# Fitting a minibinder to a cyclic nucleotide-binding domain

A protein surface that mixes oily and polar side chains poses a chemical problem: a binder must shield the oily ones from water without burying the polar ones unpaired. Such a surface is the site here, on a cyclic nucleotide-binding domain-containing protein from Gammaproteobacteria. Every structure and outcome below is computed, and none is measured.

Target sequence: MTTENFNISAILQKLPVFAGLSANEYAHIQKICQPARVADGETLFVEGDSSPCMYVLLSGDIQLRTHTHGPIHTLTPGELFGEIGLISQQNRTATAIARAASVLLQIDGDVFQDLLAREPRISFYIMRNITLNLANHIARMNKGDILDFIPTGNH

Starting binder, 84 residues: QKRSEEDEEEERARRALRAVEEIFRAFVRKFRKRRRRRRRRRDDDDDDEDDDDDETELLLILLIQLYRGFHRAYRNYQREVRRR

Predicted complex (target, then binder):
């Protein structure tokens, strides 16, 4: 097995949620990411469940839905999701369903908080990126709010 | 005047902080205006669509909590840079 097939750090460098980190800092992120897979049609989490972790979509298609509004957002590769309930200490605010076989990174909430406490530069940039992601998420929920100033998607 | 590499990074981080602060303040201002306009129209008729208001308030509270965490992260980072 060559290292070319499993260079997680290189993958992380392309994800907007981790923008601004150094090469060594990506290694710290790699240590807390767990690969996860979800089959086509499978539900990853349900609105109202506990929120112990967050995810980044690497490939596939995840749709967020609520009971009240139905589909509210379809994620694209590179997007962070599941962070709202984790950060706010609330249950899941939406149901996440795979519309195709999907590959994810899973990040445990407690492990994440420990990393941020130990690594101030990592904490600064990731908190910046998560804050901007939430602001854009809220803007999308309000349909056409002009808070879409900063890209949350892939470049 | 020449500055060390450390000073240049600190300035870059401060610029990033200010950019996020501007976006955050615009967001809060927009939501507060929306809430005040709704309250003015409802003073005659009070009982109503608190669900939308409550959801918006919850999201605003969450964003404020994140912003405070971001500020703490900045201060901790700035402290570490100065210790080097």
């Amino acid at each position: 097995m060559t290292t070319e097939n499993f260079n997680i750090s290189a993958i992380l460098q392309k994800l907007p949620v981790f923008a601004g980190l150094s090469a060594n800092e990506y290694a710290h992120i790699q240590k807390i990411c767990q690969p996860a897979r979800v089959a086509d049609g499978e539900t990853l989490f349900v609105e109202g469940d506990s929120s112990p972790c967050m995810y980044v979509l690497l490939s596939g298609d995840i749709q967020l839905r609520t009971h009240t509004h139905g589909p509210i957002h379809t994620l694209t590769p590179g997007e962070l999701f599941g962070e709202i309930g984790l950060i706010s200490q609330q249950n899941r605010t939406a149901t996440a369903i795979a519309r195709a076989a999907s590959v994810l990174l899973q990040i445990d909430g407690d492990v994440f908080q420990d990393l941020l406490a130990r690594e101030p530069r990592i904490s600064f940039y990731i908190m910046r990126n998560i804050t901007l992601n939430l602001a854009n998420h809220i803007a999308r929920m309000n349909k056409g709010d002009i808070l879409d100033f900063i890209p949350t998607g892939n470049h | 005047q020449k500055r060390s590499e450390e000073d240049e990074e600190e300035e870059r981080a401060r610029r990033a902080l200010r950019a996020v602060e501007e976006i955050f303040r615009a967001f809060v201002r927009k939501f507060r205006k929306r809430r005040r306009r709704r309250r003015r129209r409802r003073d005659d008729d009070d009982d109503d669509e608190d669900d939308d208001d409550d959801e918006t308030e919850l999201l605003l509270i969450l964003l404020i909590q994140l912003y405070r965490g971001f500020h703490r992260a900045y201060r901790n980072y700035q402290r570490e840079v100065r210790r080097r």

A script chooses the edits, and each design is built on the running best and compared with it. The starting binder has no reliably predicted position on the target.

## The binder's two helices

A13W puts a large aromatic ring on helix 1, replacing an alanine with no known partner. Relative to the running best, it is predicted to be detrimental to binding. The binder still cannot be placed, so no contact explains the loss.

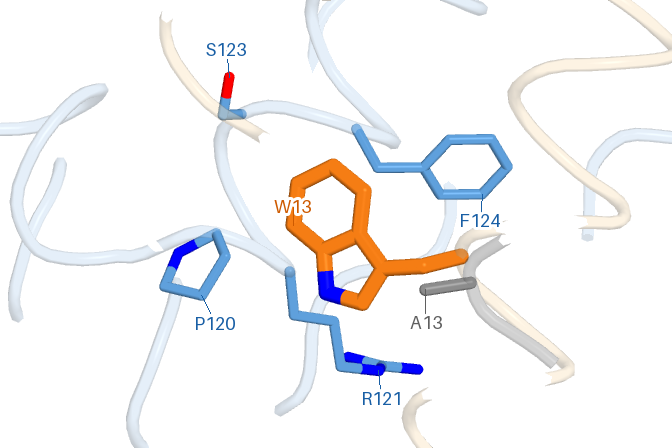
A13W near target Pro120, Arg121 and Phe124, with the old binder laid onto the new pose, the old side chain gray, the new one orange and target residues blue. These views use one predicted model apiece and draw its polar contacts as dashes; the description keeps to bonds found in a majority of the models.

K30V/L62F/A73L/Y77F changes one residue in helix 1 and three in helix 2, none with assignable contacts. This variant is modelled as a worse binder than the running best. Its placement stays uncertain, and no single edit can be blamed.

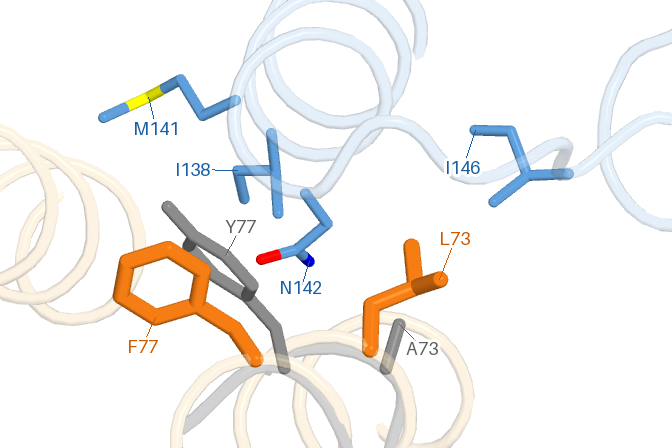
Y77F and A73L near target Ile138, Met141 and Ile146, with the old binder laid onto the new pose.

L62A trims a helix 2 leucine whose partners are unknown. The binder carrying it shows essentially no change in predicted affinity. With neither version reliably docked, this says little about the leucine's worth.

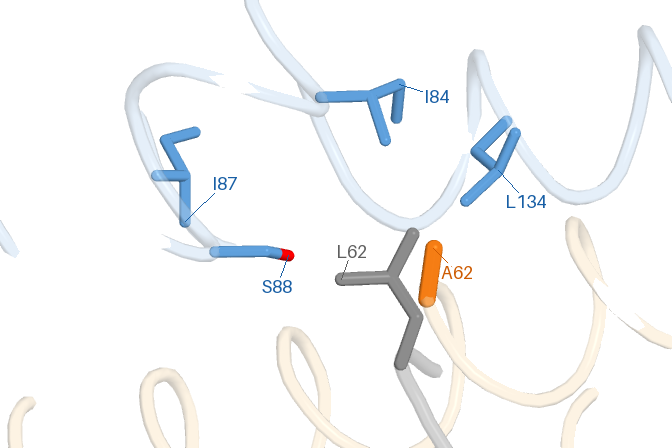
L62A near target Ile84, Ile87 and Leu134.

G69N gives a polar side chain to a helix 2 glycine, also without known contacts. It is likely to be neutral for binding, and the prediction still settles on no particular arrangement.

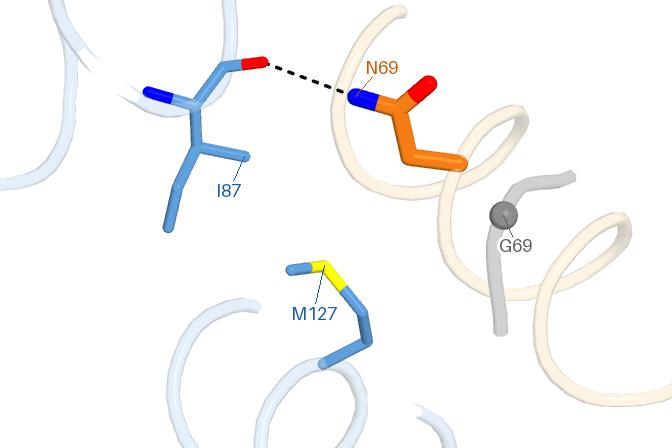
G69N near target Ile87 and Met127.

E9I/L62F/Y74F/E80R alters one position in helix 1 and three in helix 2, again with no contacts to go on. The variant is predicted to bind worse than the running best. Its position remains unresolved, leaving the cause unknown.

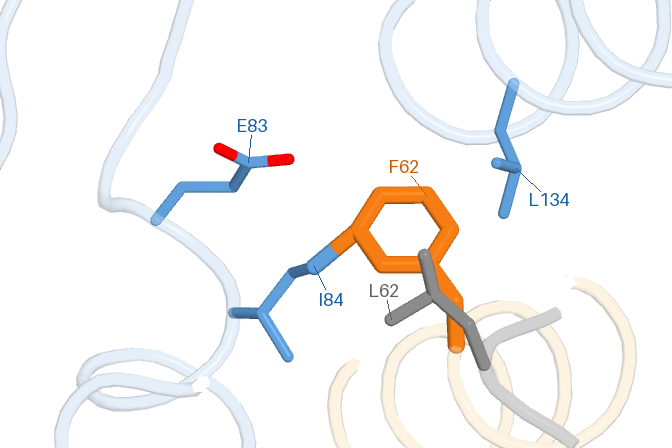
L62F near target Glu83, Ile84 and Leu134, with the old binder laid onto the new pose.

## The face of helix 2

G69L returns to the same glycine with a nonpolar side chain. The binder shows a gain in predicted affinity and becomes the running best. It now docks convincingly, with Leu69 against target Ile87 and Met127. Leucine favors a helix more than glycine does and offers oily surface that asparagine lacks, and both properties may help.

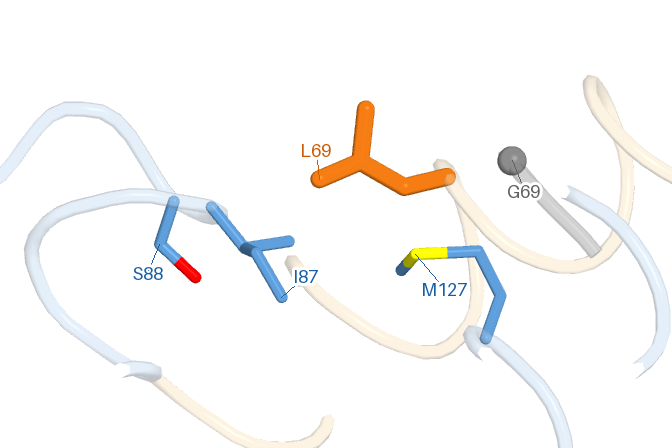
G69L near target Ile87, Ser88 and Met127.

L59M replaces a helix 2 leucine that rests on target Ile138 and Met141. The edit is expected to be neutral for binding. Met59 keeps both partners and adds target His137, while binder Glu55 loses target His69. The two side chains seem to cover this patch comparably.

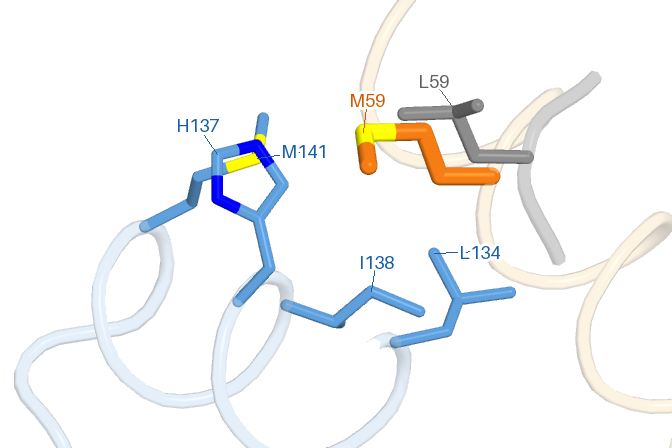
L59M near target His137, Ile138 and Met141.

F70L removes a helix 2 ring that lies against target Phe124, Met127 and Arg128. The variant is predicted to be a far better binder and takes over as the running best. Leu70 keeps all three partners, while binder Leu17 and Ala73 gain target Phe124 and binder Val20 gains target Arg128. The smaller side chain probably lets both helices settle closer.

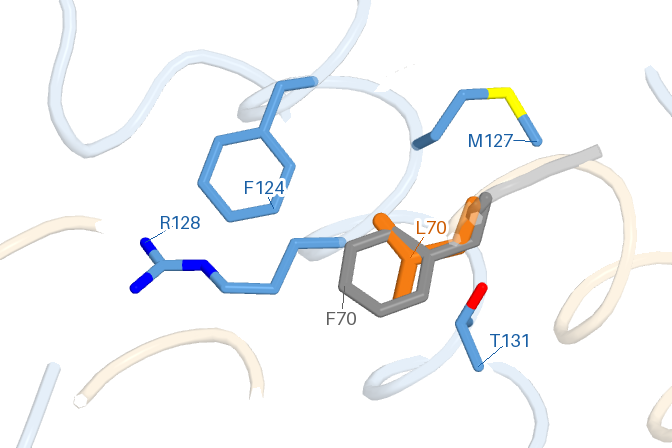
F70L near target Phe124, Met127, Arg128 and Thr131.

N76A shortens a helix 2 asparagine that only grazes target Pro120. The binder shows a loss of predicted affinity. Ala76 grazes the same proline, so the contacts do not explain the result.

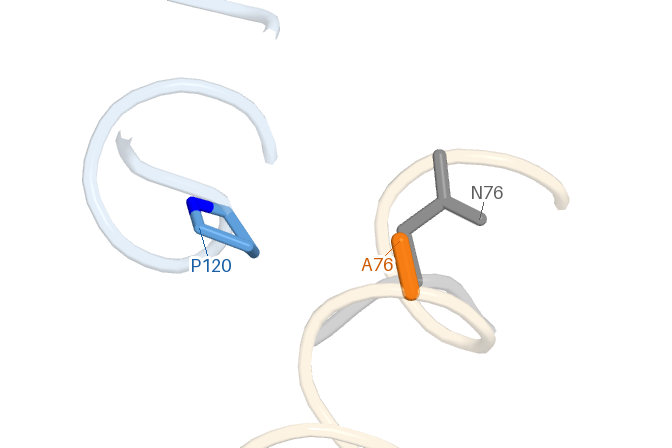
N76A near target Pro120.

R34Y/L63F/Y74F/E80R changes four contacting residues. On helix 1, Arg34 hydrogen-bonds to target Asn142. On helix 2, Leu63 meets target Leu134, Ala135 and Ile138, Tyr74 meets target Phe124, and Glu80 meets target Pro120. The set is likely detrimental to binding. Tyr34 loses the bond, Phe63 trades Ile138 for target Thr131, and positions 74 and 80 keep their partners, though binder Tyr77 leaves Phe124. The lost bond or the added bulk could be responsible.

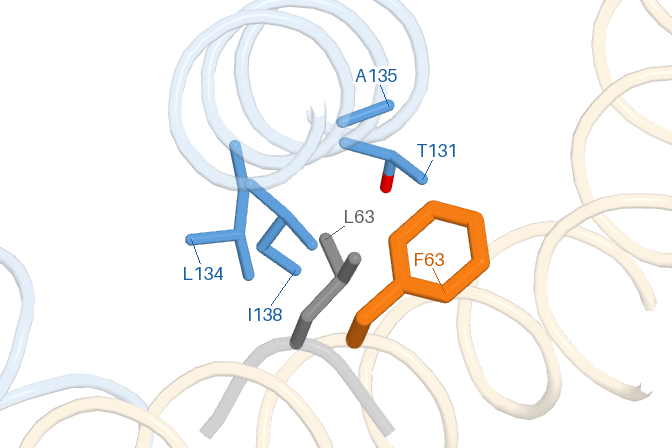
L63F near target Thr131, Leu134, Ala135 and Ile138.

L69M swaps a leucine that now touches only target Met127. The variant is modelled as about as good a binder as the running best. Met69 also reaches target Ile87, and binder Leu62 and Leu66 gain target Leu134 and Thr131, respectively. Either medium-sized nonpolar residue appears to serve, so Leu69 stays.

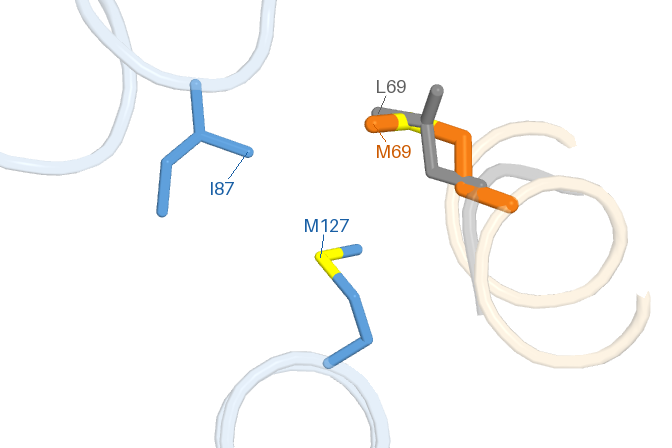
L69M near target Ile87 and Met127.

L59R/L66A/L70V/A73L reshapes helix 2. Leu59 covers target Ile138 and Met141, Leu66 covers target Ile87 and Leu134, Leu70 lies on target Phe124, Met127 and Arg128, and Ala73 meets target Ser123 and Phe124. The binder shows a large loss of predicted affinity, and its pose shifts. Arg59 keeps its partners, but Ala66 touches only target Thr131, Val70 touches Met127 and Thr131, and Leu73 trades Phe124 for Met127. Shrinking two central residues while enlarging a neighbor plausibly spoils the fit, although no edit is isolated.

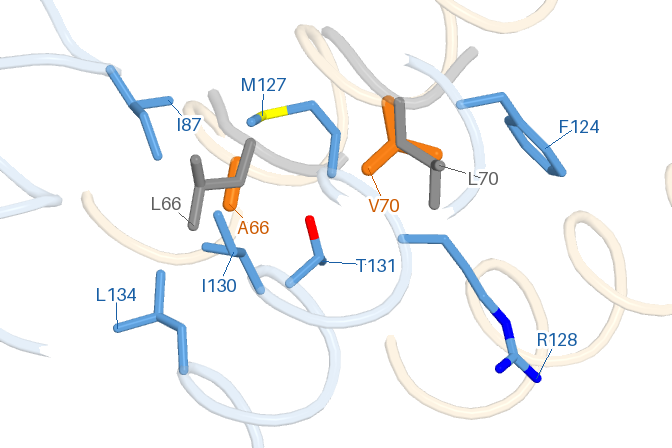
L70V and L66A near target Ile87, Phe124, Met127, Thr131 and Leu134.

## Helix 1 and its neighbors

F27S removes a helix 1 ring that contacts target Ala135, Ile138 and Ile146. It is predicted to be neutral for binding. Ser27 merely brushes Ala135, but binder Val20 and Leu66 both gain target Thr131, which may offset the lost surface.

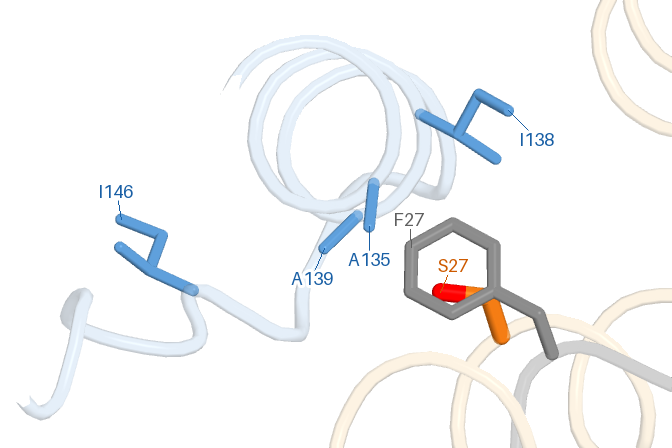
F27S near target Ala135, Ile138 and Ile146.

F27T replaces the same ring with a small, branched side chain. The variant is predicted to bind better and becomes the running best. Thr27 touches target Ile138, binder Val20 and Leu70 gain target Thr131, and target Leu132 passes from binder Val20 to Ile23. Removing the ring may let the helices resettle, while threonine's methyl group preserves a nonpolar contact that serine cannot.

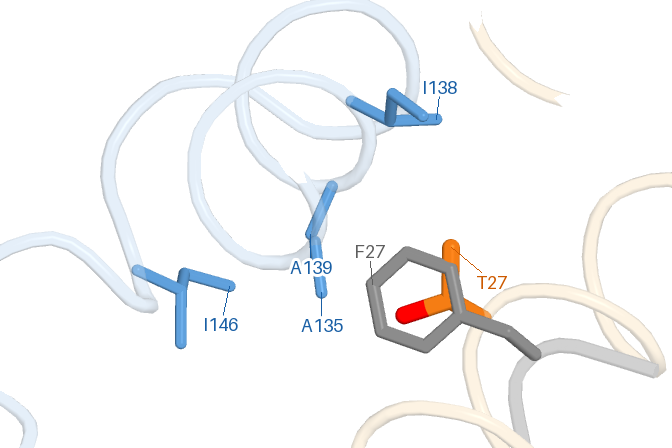
F27T near target Ala135, Ile138 and Ile146.

A16I/L17F/F24I/L59K edits both helices. On helix 1, Ala16 touches target Phe124 and Arg128, Leu17 touches Phe124, and Phe24 has no consistent partner. On helix 2, Leu59 rests on target Ile138 and Met141. The binder shows a gain in predicted affinity, and all four edits are carried forward.

Ile16 meets target Arg128 and Leu132, while Phe17 and Ile24 make no lasting target contact. Lys59 keeps the leucine's partners, adds target Leu134 and hydrogen-bonds to target His137. Binder Thr27 and Lys30 gain hydrogen bonds to target Asn142, and binder Ile23 moves from Leu132 to target Ala135. Binder Ala13 and Val20 lose Phe124 and Arg128, respectively. Lysine's greasy stem and polar tip may suit this mixed patch, but the credit belongs to the set.

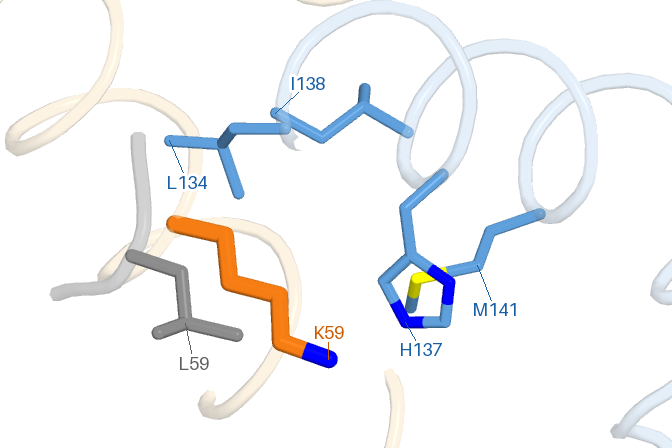
L59K near target Leu134, His137, Ile138 and Met141.

I23Y/T56V/L60V/E80M replaces Ile23 on helix 1, which lies against target Ala135, Ile138 and Ala139. On helix 2, Thr56 touches target Met141, Leu60 skims Ile138, and Glu80 meets target Pro120. The set is likely neutral for binding. Tyr23 contacts target Leu132, Ala135 and Phe149 and hydrogen-bonds to target Asn136, while the other three keep their partners. Binder Ile16 and Phe17 gain target Phe124, but binder Glu9 loses its bond to target Tyr125, among other shifts. Gains and losses seem to cancel.

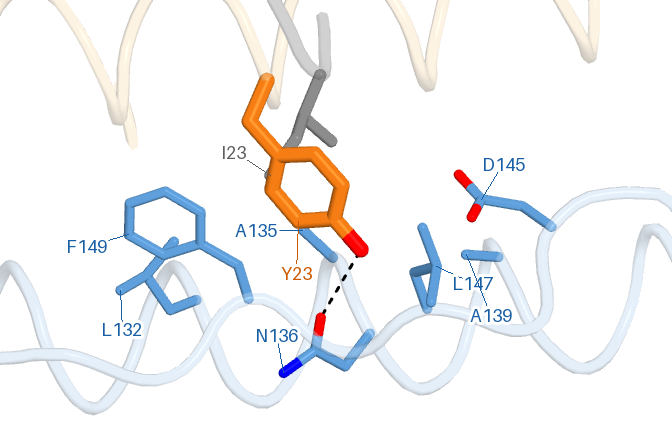
I23Y near target Leu132, Ala135, Asn136 and Phe149, with the old binder laid onto the new pose.

## The charged rim

D54R reverses the charge of a helix 2 residue with no persistent target contact. The variant is predicted to bind about as well as the running best. Binder Leu66 gains target Leu134, but Arg54 finds no partner, which probably explains the indifference.

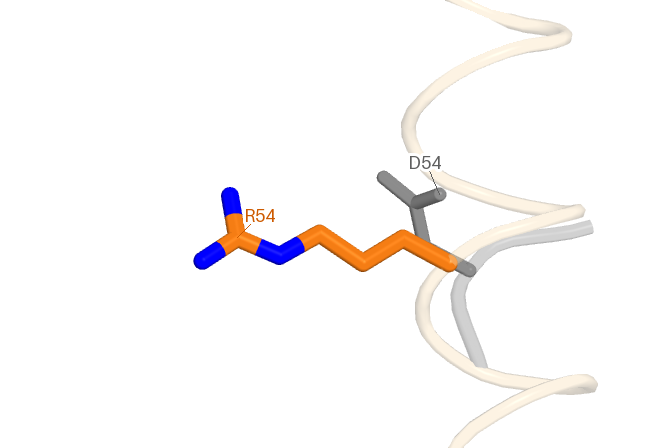
D54R, with no target residue close enough to draw.

K30R changes a helix 1 lysine that leans on target Asn142 and hydrogen-bonds to its backbone. The binder shows no appreciable change in predicted affinity. Arg30 keeps the contact without the bond, suggesting that this bond is dispensable.

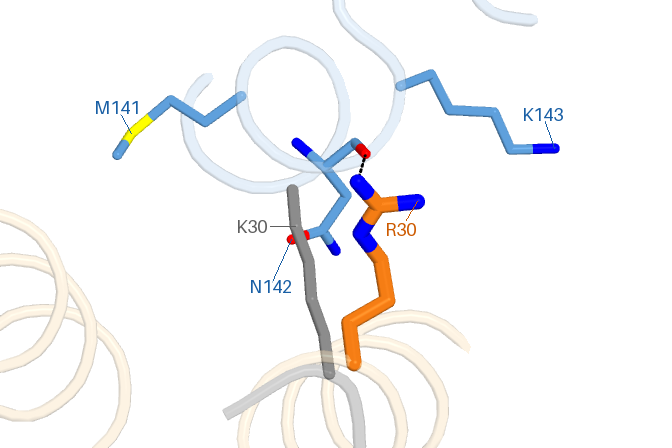
K30R near target Met141, Asn142 and Lys143.

R38Q removes a charge on helix 1, from a residue that does not consistently reach the target. It is expected to be neutral for binding. Gln38 also stays clear, so the position probably matters little to the interface.

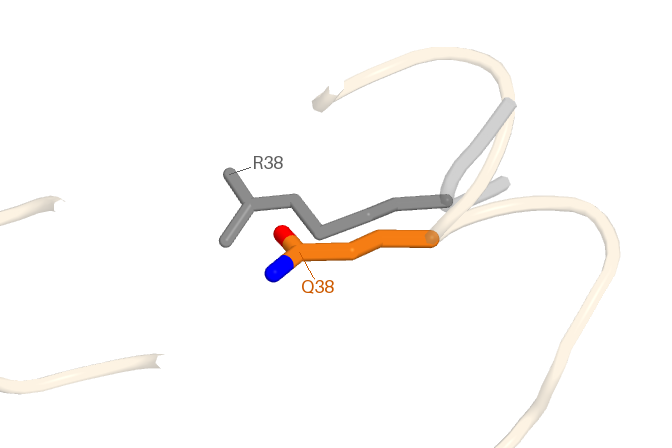
R38Q, with no target residue close enough to draw.

## The whole interface

The best design overall carries A16I/L17F/F24I/F27T/L59K/G69L/F70L. It is predicted to bind far better than the start, with a confidently modelled interface.

Final binder: QKRSEEDEEEERARRIFRAVEEIIRATVRKFRKRRRRRRRRRDDDDDDEDDDDDETELKLILLIQLYRLLHRAYRNYQREVRRR

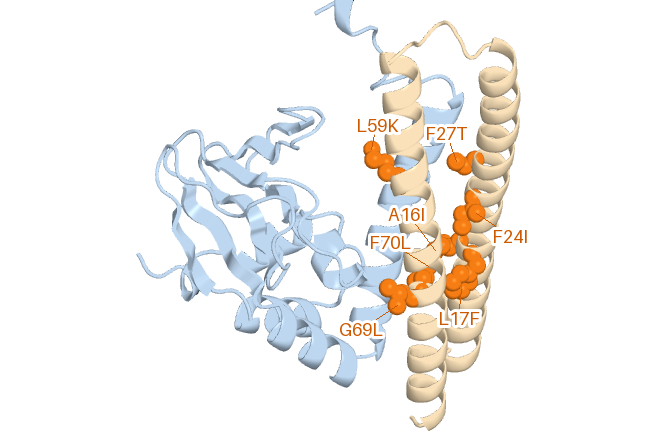
The final complex, with the target pale blue, the binder pale orange and the side chains that differ from the start as orange spheres.

The predictions favor a row of medium-sized nonpolar side chains along helix 2. Binder Leu62, Leu63, Leu66, Leu69 and Leu70 cover target Ile84 and the helical face from Phe124 to Ile138. Position 69 does well with leucine or methionine, and position 70 strongly prefers leucine to phenylalanine. Further along, binder Tyr74 and Tyr77 meet target Phe124. Helix 1 adds Ile16, Val20 and Ile23, spanning target Arg128 to Ala139.

At the edges, the favored design pairs nonpolar contact with hydrogen bonding: binder Thr27 touches target Ile138 and bonds to Asn142, and binder Lys59 lies across target Met141 and bonds to His137. Binder Glu9 and Gln65 bond to target Tyr125 and Gln90, respectively.

The predictions argue against glycine or asparagine at binder position 69, phenylalanine at 27 or 70, and alanine at 76. Less certainly, since these edits come only in groups, they discourage shrinking Leu66 and Leu70 together or enlarging Leu63 and Ala73. Changing the charge at 54 or 38, away from the target, brings no predicted benefit.